Client: I want an antibody Fv to hold RelE, a bacterial toxin from Acidobacteriota. The chosen site is awkward: greasy side chains sit right beside arginines and a lysine. A binder needs nonpolar surface for the first and acidic or polar groups for the second, packed close together. Here are the sequences, numbered straight along each chain.
RelE, the target: MEIVWSPLARARLREIRAYIALDDPEAAERLATRLVAMVEALRLHPYLGRAGTEPGVRELVIGGTPYIVLYRVRGKRVTILTLQHGAQRKEP
Starting antibody, HC then LC: VH: QVQLVQSGAEVKKPGASVKVSCKASGYTLTSLAIHWVRQAPGQGLEWIGEFYRKFDFTNYNEKFKSKATMTVDTSTNTAYMELSSLRSEDTAVYYCASPSLSLNSPAFSYWGQGTLVTVSS VL: DIQMTQSPSSLSASVGDRVTITCSASSSEGIVYWYQQKPGKAPKLLIYDDDTLQSGVPSRFSGSGSGTDYTFTISSLQPEDIATYYCQQLYSDSYTFGQGTKVEIK

Predicted structure:
């Protein structure tokens, strides 16, 4: 499976890392490491995330954090669409 | 070298349960999903489900959701599948299978040798 | 209901013949794998991600297709290719096998 990061998802990850790093640089690194590891697991387990509210969109909850990875599976490609904070998931 | 070794053949009566084991070596069952597949005599392959211990993730084929229960014992690196309320149509060879990290694909690269479960009165 | 319709169910061919097996998927958004199973043995992965040949698999085997129509080809059938072949689709968290194609030598 091929993992493709959208421009929006890349920007959201940078924003989230920078925001956390202001107060706790080690927590920002732990989040980034956990998120990357869970996204990489989609190569072998593309349906690890639950079905989202939009057709064809899935949600990968990053355990121990309020963050959710929104992604799509189409053929051999997994596209990381965006990252959301759990309190904001109601508004795509 | 990854290897999946399954328990021996079982003969059961209708209404009984059976628990098939699948011991992994060469990798840790917590790090990859284990899949179960059945094949009735003279018939094709049928996917039962998958279990991924690391994320406590289960995914059943809806046909088997009330029939099969998948677990992993991390201390022995062994996966189990229990089949309940056995019927004659549950007679089949049952396989465990796993993807490979080296392929970066969900495809089933490794397979157990199969376990024949026979259900007869 | 997710289905893979595989055809033919069986075929008989001579050594050196080109053999073609087809699978039709219920969805165009899945991905397809091909397995070989010899009598009394576990299946063996031949082709993954539609058209990628597994390491150690002879180059006479190939896969192609997109959308809902997938083709598996043996360019020159060999005696050791006697087996049953299965397609499998991964789509919407389901792993669905085709019915299988039994290949025999005339």
């Amino acid at each position: 499976m091929e993992i493709v990061w959208s421009p929006l998802a890349r920007a959201r990850l940078r924003e989230i890392r920078a925001y956390i790093a202001l107060d706790d640089p080690e927590a920002a690194e732990r989040l980034a490491t956990r998120l990357v590891a869970m996204v990489e697991a989609l190569r072998l387990h593309p349906y690890l995330g639950r079905a989202g509210t939009e057709p064809g969109v899935r949600e990968l909850v990053i355990g121990g954090t309020p963050y959710i990875v929104l992604y799509r599976v189409r053929g051999k490609r997994v596209t990381i669409l965006t990252l959301q904070h759990g309190a904001q998931r109601k508004e795509p | 070298q990854v290897q999946l070794v399954q328990s021996g053949a079982e003969v059961k009566k209708p209404g009984a349960s059976v628990k098939v084991s699948c011991k992994a070596s060469g990798y840790t069952l917590t790090s990859l999903a284990i899949h179960w597949v059945r094949q009735a005599p003279g018939q094709g392959l049928e996917w039962i489900g998958e279990f991924y211990r690391k994320f406590d993730f289960t995914n059943y084929n809806e046909k088997f959701k009330s029939k099969a229960t998948m677990t992993v014992d991390t201390s022995t690196n062994t996966a189990y599948m229990e089949l309940s309320s056995l019927r004659s149509e549950d007679t089949a060879v049952y396989y465990c299978a796993s993807p490979s990290l080296s392929l970066n694909s969900p495809a089933f690269s490794y397979w157990g040798q199969g376990t024949l479960v026979t259900v007869s009165s | 209901d997710i289905q893979m319709t595989q055809s033919p169910s069986s075929l008989s061919a001579s050594v050196g013949d080109r053999v073609t097996i087809t699978c039709s998927a219920s969805s165009s958004e899945g991905i397809v794998y091909w397995y070989q199973q010899k009598p009394g043995k576990a299946p063996k992965l031949l082709i993954y991600d539609d058209d990628t040949l597994q390491s150690g698999v002879p180059s006479r085997f190939s896969g192609s297709g997109s959308g809902t129509d997938y083709t598996f080809t043996i360019s020159s059938l060999q005696p050791e290719d006697i087996a049953t072949y299965y397609c499998q689709q991964l789509y919407s968290d389901s792993y669905t096998f085709g019915q299988g194609t039994k290949v025999e030598i005339k």

Consultant: The greasy part of RelE is M38, L44, P46, Y47 and L48, and the basic part is R43, R58, R74 and K76. In the starting model, HC F55, F57, P99, L101 and P106 cover much of the greasy part, with LC L90 on P46 and Y47. LC E29 and D93 supply negative charge, facing R74 and R58. Keep in mind that all the structures and binding effects we discuss are computed, and none has been measured.

Client: Start in HC CDR3. What does N104G do?

Consultant: This mutant is predicted to bind far worse, so the starting design remains the incumbent. N104 shares a backbone-to-backbone hydrogen bond with RelE M1 and lays its side chain against R43. With G104, the model no longer places the loop reliably on the target. Glycine has no side chain to offer R43, which probably contributes.

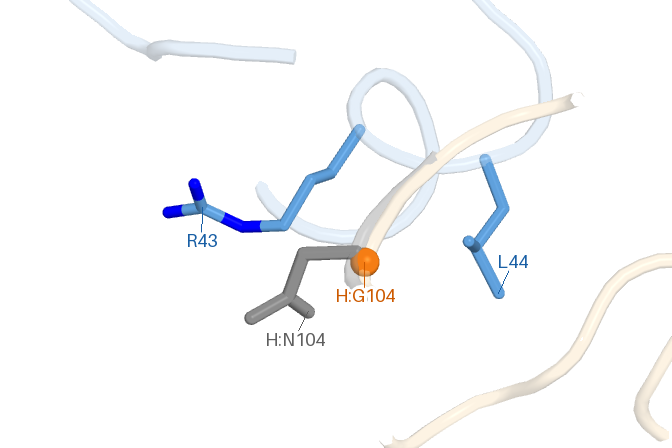
HC N104G near RelE R43 and L44, with the old side chain in gray, the new one in orange and the target's residues in blue. Only one of the repeated predictions is pictured each time, with dashes for its possible hydrogen bonds; a bond that most other predictions lack is treated as absent in the text.

Client: Now LC CDR1, with E29Y.

Consultant: It is predicted to weaken binding severely, and the incumbent stands. E29 pairs its negative charge with RelE R74, while its backbone bonds to the backbone of G75. Y29 has no dependable placement in the model. Tyrosine is neutral at this position, so losing the attraction to R74 is a likely part of the cost.

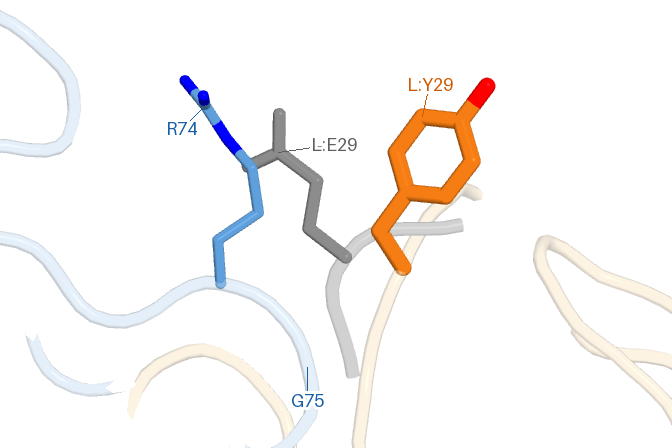
LC E29Y near RelE R74 and G75, with the mutant laid onto the earlier design's pose.

Client: Take two HC substitutions together: F57M in CDR2 and S100N in CDR3.

Consultant: The pair is predicted to bind worse, and neither is kept. F57 lies against RelE Y47 and L48; M57 keeps L48, loses Y47 and reaches L60. Position 100 has only a marginal contact with L44 in either form. HC Y52 also gains L48. Losing the aromatic ring at 57 may matter, but this mutant can't separate the two substitutions.

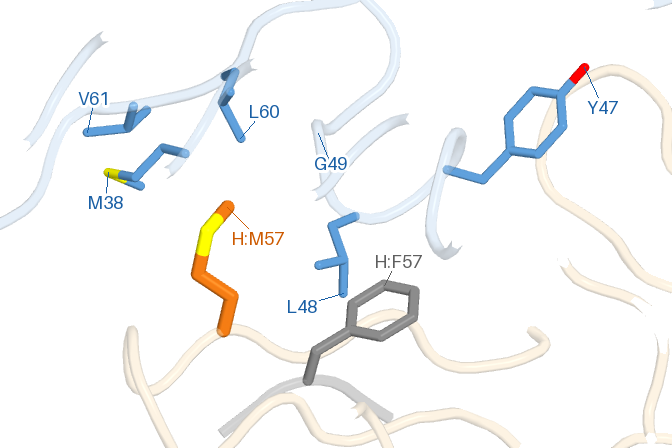
HC F57M near RelE M38, Y47, L48, G49, L60 and V61.

Client: And HC L32V in CDR1 with Y52F in CDR2?

Consultant: This mutant is predicted to strengthen binding, and it becomes the incumbent. L32 hardly met RelE L44 and H45, whereas V32 rests firmly on both. At 52, the contact with H45 survives the change to F. Both new side chains are nonpolar, which plausibly suits the surface around L44, though the two effects can't be divided.

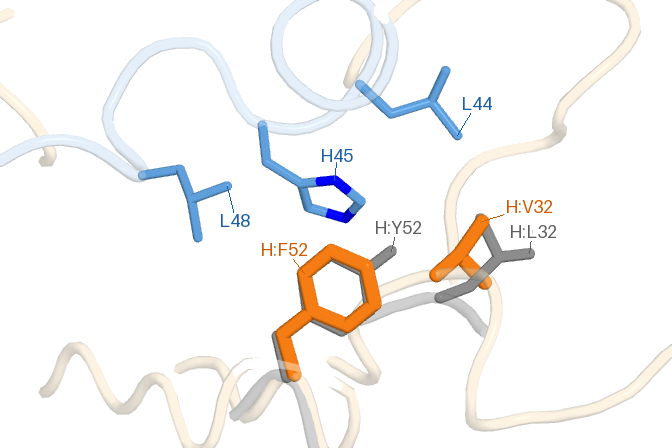
HC Y52F and L32V near RelE L44, H45 and L48.

Client: Keeping V32 and F52, what about HC P106S in CDR3 with LC Y91I in CDR3?

Consultant: Together they are predicted to bind far worse, so the incumbent is unchanged. P106 covers M1, L44 and P46 on RelE, while LC Y91 only grazes Y47. Neither S106 nor I91 is placed reliably. Swapping a nonpolar proline for small, polar serine probably hurts on such a greasy patch, but Y91I may share the blame.

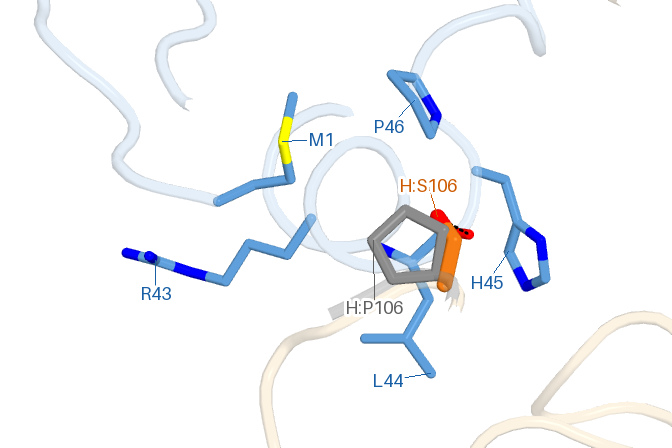
HC P106S near RelE M1, R43, L44, H45 and P46.

Client: LC L90H, also in CDR3, by itself?

Consultant: It is predicted to weaken binding greatly and is dropped. L90 sits against RelE P46 and Y47, and the model finds no trustworthy position for H90. Histidine is more polar than leucine, so it is probably a poorer partner for that nonpolar contact. No other substitution clouds this result.

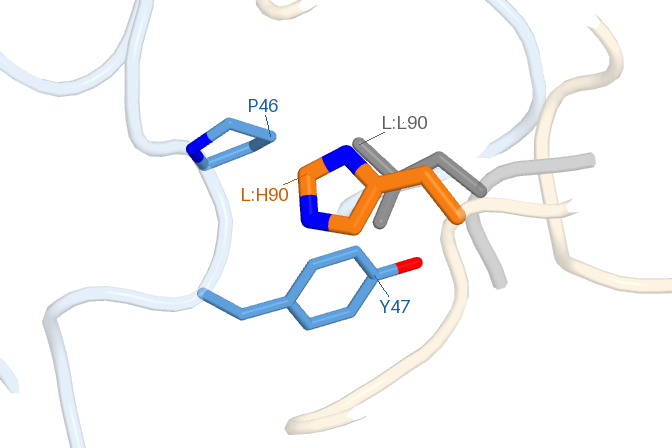
LC L90H near RelE P46 and Y47.

Client: Can we look at HC F57M without S100N, on the present incumbent?

Consultant: Alone, it is predicted to bind worse, and F57 stays. The contacts don't account for this: F57 touches RelE L48 here, while M57 touches M38, L48 and L60. HC F52 also picks up L48, and LC D51 gains a salt bridge with K76. More contacts, then, don't bring better predicted binding. The lost aromatic ring remains a reasonable suspect.

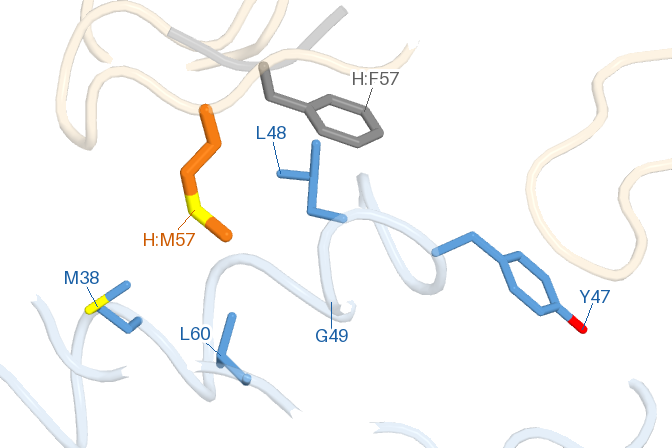
HC F57M on the later design, near RelE M38, Y47, L48, G49 and L60.

Client: Next, LC S92D and D93S, neighbors in CDR3.

Consultant: The pair is predicted to strengthen binding, and both enter the incumbent. They move the acid along by one residue. D93 had paired with RelE R58 and touched Y47; now D92 makes the salt bridge, and S93 keeps the contact with Y47. The backbone hydrogen bond from position 92 to Y47 is also retained. Charge facing R58 is therefore preserved, but the contacts don't show why its new position is favored.

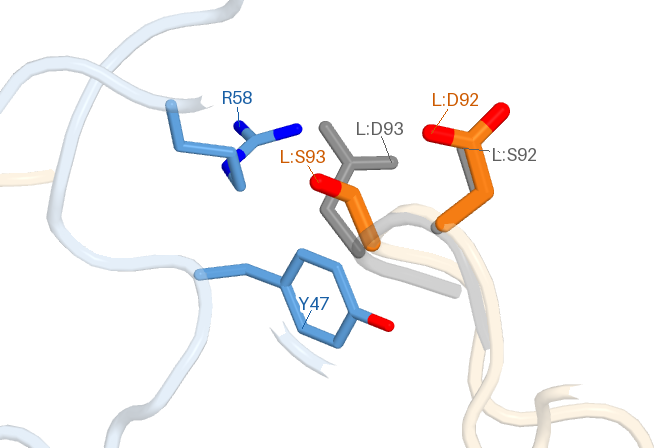
LC D93S and S92D near RelE Y47 and R58.

Client: In HC CDR1, suppose V32Y and A33W go in together.

Consultant: That mutant is predicted to bind far worse, and the incumbent keeps V32 and A33. V32 rests on RelE L44 and H45, and the backbone of A33 hydrogen-bonds to H45. The model can't settle either replacement. Two much larger side chains are probably hard to fit here, though we can't tell which does more harm.

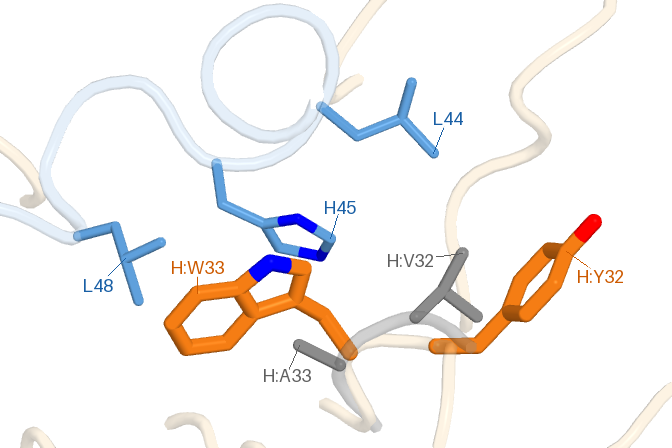
HC A33W and V32Y near RelE L44, H45 and L48, with the mutant laid onto the earlier design's pose.

Client: HC P106G with LC D92N, one in each CDR3?

Consultant: Binding is predicted to weaken sharply, and neither is adopted. P106 covers RelE M1, L44 and P46; G106 leaves only faint contact with R43 and L44. N92 keeps the backbone hydrogen bond to Y47 but, being neutral, loses the salt bridge with R58. HC V32 also loses H45, while LC D51 gains a salt bridge with K76. Both substitutions remove something useful, so the cost can't be apportioned.

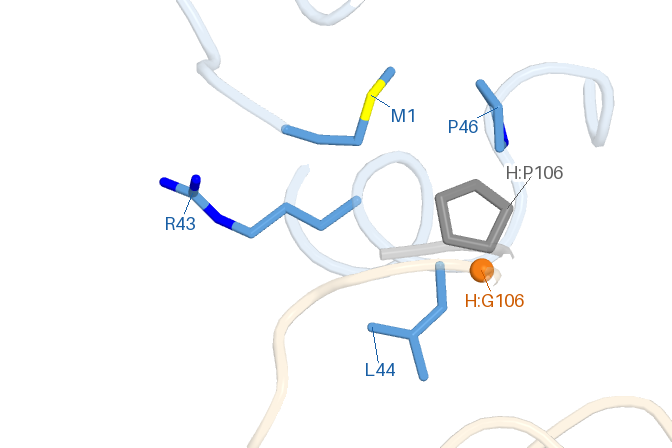
HC P106G near RelE M1, R43, L44 and P46.

Client: What of LC I31V in CDR1?

Consultant: It is predicted to bind better, and V31 joins the incumbent. I31 touches RelE G75 and K76; V31 keeps only K76. Elsewhere, LC D51 gains a salt bridge with K76, D92 loses its own with R58, and HC F55 lets go of A41. Those gains and losses don't clearly explain the improvement. All we can say is that a slightly smaller nonpolar side chain is favored.

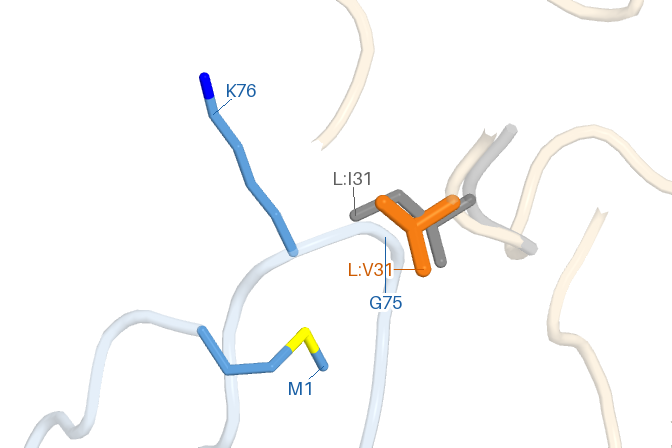
LC I31V near RelE M1, G75 and K76.

Client: Then two histidines in HC, F57H in CDR2 and L101H in CDR3.

Consultant: Predicted binding is essentially unchanged, so the incumbent stays as it is. H57 keeps RelE L48 but gives up Y47, and H101 holds on to L44 as L101 did. LC D92 regains its salt bridge with R58. Histidine is aromatic, which may help it stand in for F57, but a gain at one position could be hiding a loss at the other.

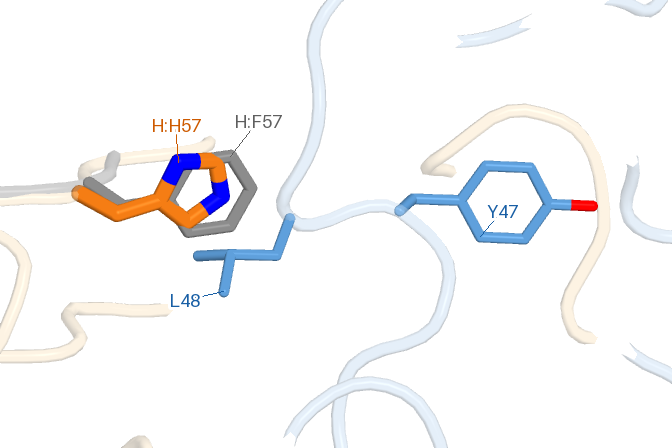
HC F57H near RelE Y47 and L48.

Client: Revisit HC N104G, now on the improved incumbent.

Consultant: It is predicted to bind worse, and N104 is retained. This time the model does place G104, and its backbone hydrogen bond with RelE M1 survives. What disappears is the side-chain contact with R43. That points to the asparagine side chain as a likely contributor in its own right.

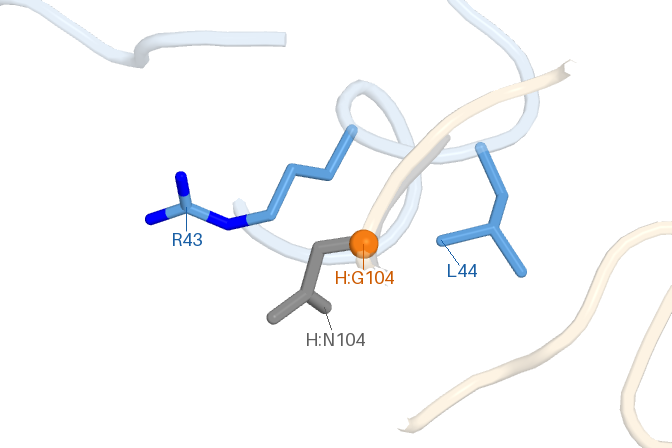
HC N104G on the later design, near RelE R43 and L44.

Client: And N104G combined with F57H, both in HC?

Consultant: This mutant is also predicted to bind worse, leaving the incumbent in place. Again G104 keeps the backbone bond to M1 and loses R43, while H57 keeps L48 without Y47. The loss at 104 is a plausible cause, since N104G alone is also unfavorable, but the pair doesn't isolate it.

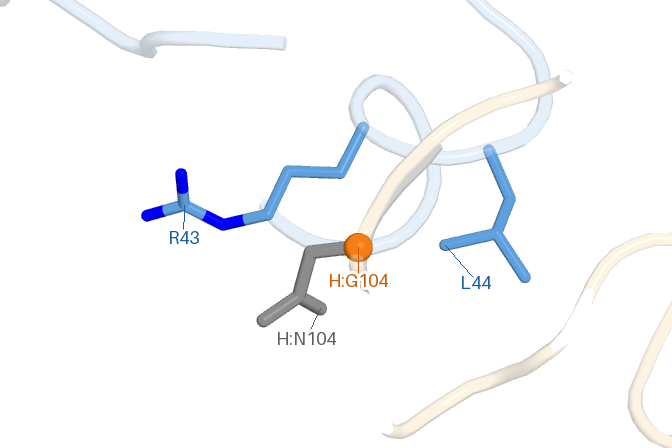
HC N104G, from the mutant that also carries F57H, near RelE R43 and L44.

Client: Try HC F57K in CDR2 with LC V31A in CDR1.

Consultant: They are predicted to bind far worse together, and both are rejected. K57 still touches RelE L48, and its side chain hydrogen-bonds to the backbone of Y47 and L48. A31 keeps K76, HC F52 gains L48, and LC D92 regains R58. On contacts alone, the drop is unexplained. Adding positive charge near a basic target may be costly, but V31A could contribute too.

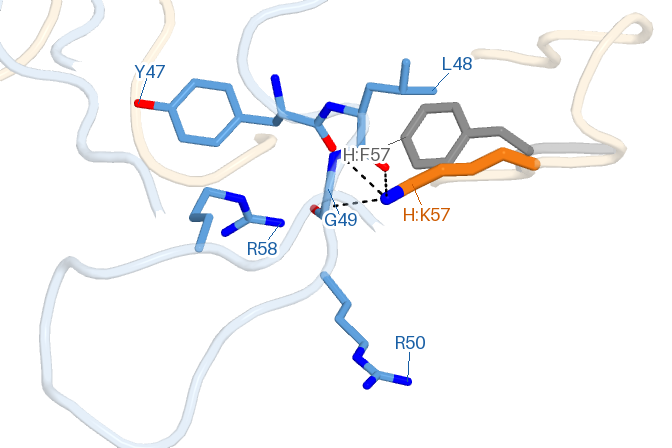
HC F57K near RelE Y47, L48, G49, R50 and R58.

Client: Finally for LC, E29S in CDR1 and Y95W in CDR3?

Consultant: The pair is predicted to weaken binding drastically, and the incumbent keeps E29 and Y95. In this incumbent, E29 no longer pairs with RelE R74, but its backbone still bonds to that of G75, and S29 preserves that bond. Y95 barely reaches L44, and W95 makes no lasting contact. So small a change in contacts doesn't explain so large a drop. Losing negative charge near a basic surface may contribute, but neither substitution can be singled out.

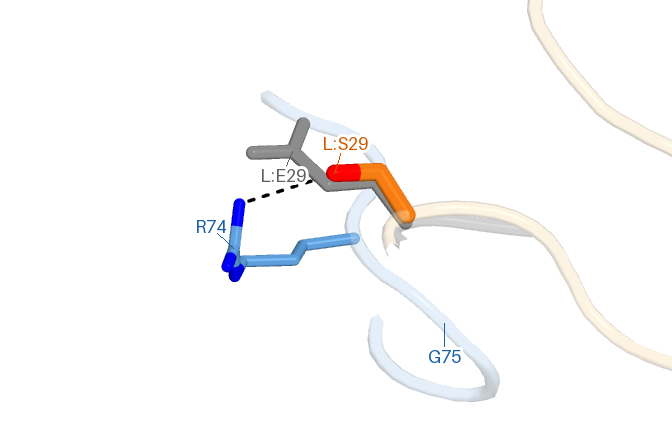
LC E29S near RelE R74 and G75.

Client: With all the trials told, which design comes out on top?

Consultant: The incumbent does. It carries HC L32V and Y52F with LC I31V, S92D and D93S, and is predicted to bind far better than the starting design.
Final antibody, HC then LC: VH: QVQLVQSGAEVKKPGASVKVSCKASGYTLTSVAIHWVRQAPGQGLEWIGEFFRKFDFTNYNEKFKSKATMTVDTSTNTAYMELSSLRSEDTAVYYCASPSLSLNSPAFSYWGQGTLVTVSS VL: DIQMTQSPSSLSASVGDRVTITCSASSSEGVVYWYQQKPGKAPKLLIYDDDTLQSGVPSRFSGSGSGTDYTFTISSLQPEDIATYYCQQLYDSSYTFGQGTKVEIK

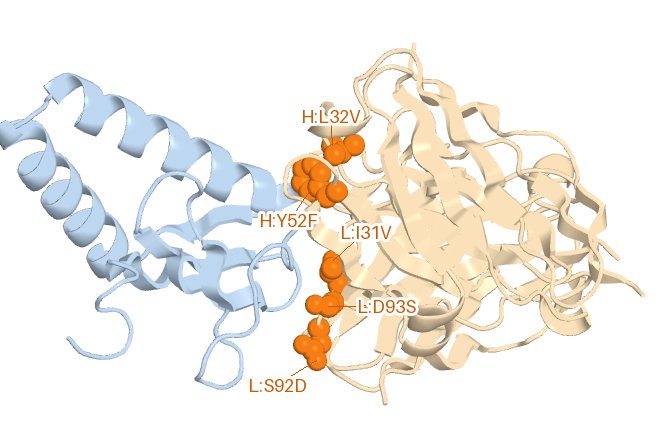
The whole final complex, with RelE in pale blue, the antibody in pale orange and the side chains that differ from the start as orange spheres.

Client: What, then, does this target want from a binder?

Consultant: At its greasy center, the predictions favor nonpolar side chains of the right size. LC L90 is the clearest case, since histidine alone there is very costly. HC P106 looks equally important against M1, L44 and P46, although serine and glycine were each tested alongside another substitution. HC V32 and F52 are favored as a pair, and bulky replacements at 32 and 33 are best avoided.

At HC 57, an aromatic side chain is the safer choice: methionine alone is unfavorable, histidine appears tolerable, and lysine fares badly in company with V31A. HC N104 should keep its side chain beside R43, because glycine is predicted to be worse in both designs where it is tested alone.

Around the basic residues, the predictions favor acids on LC. E29 is worth keeping: tyrosine alone is very unfavorable, while the serine result is shared with Y95W. D92 with S93 is preferred to the original order, even though the final model doesn't show the salt bridge to R58. At LC 31, valine is favored over isoleucine, and alanine remains unresolved. Above all, don't judge a substitution by how many contacts it adds, because several mutants here gain contacts and are still predicted to bind worse.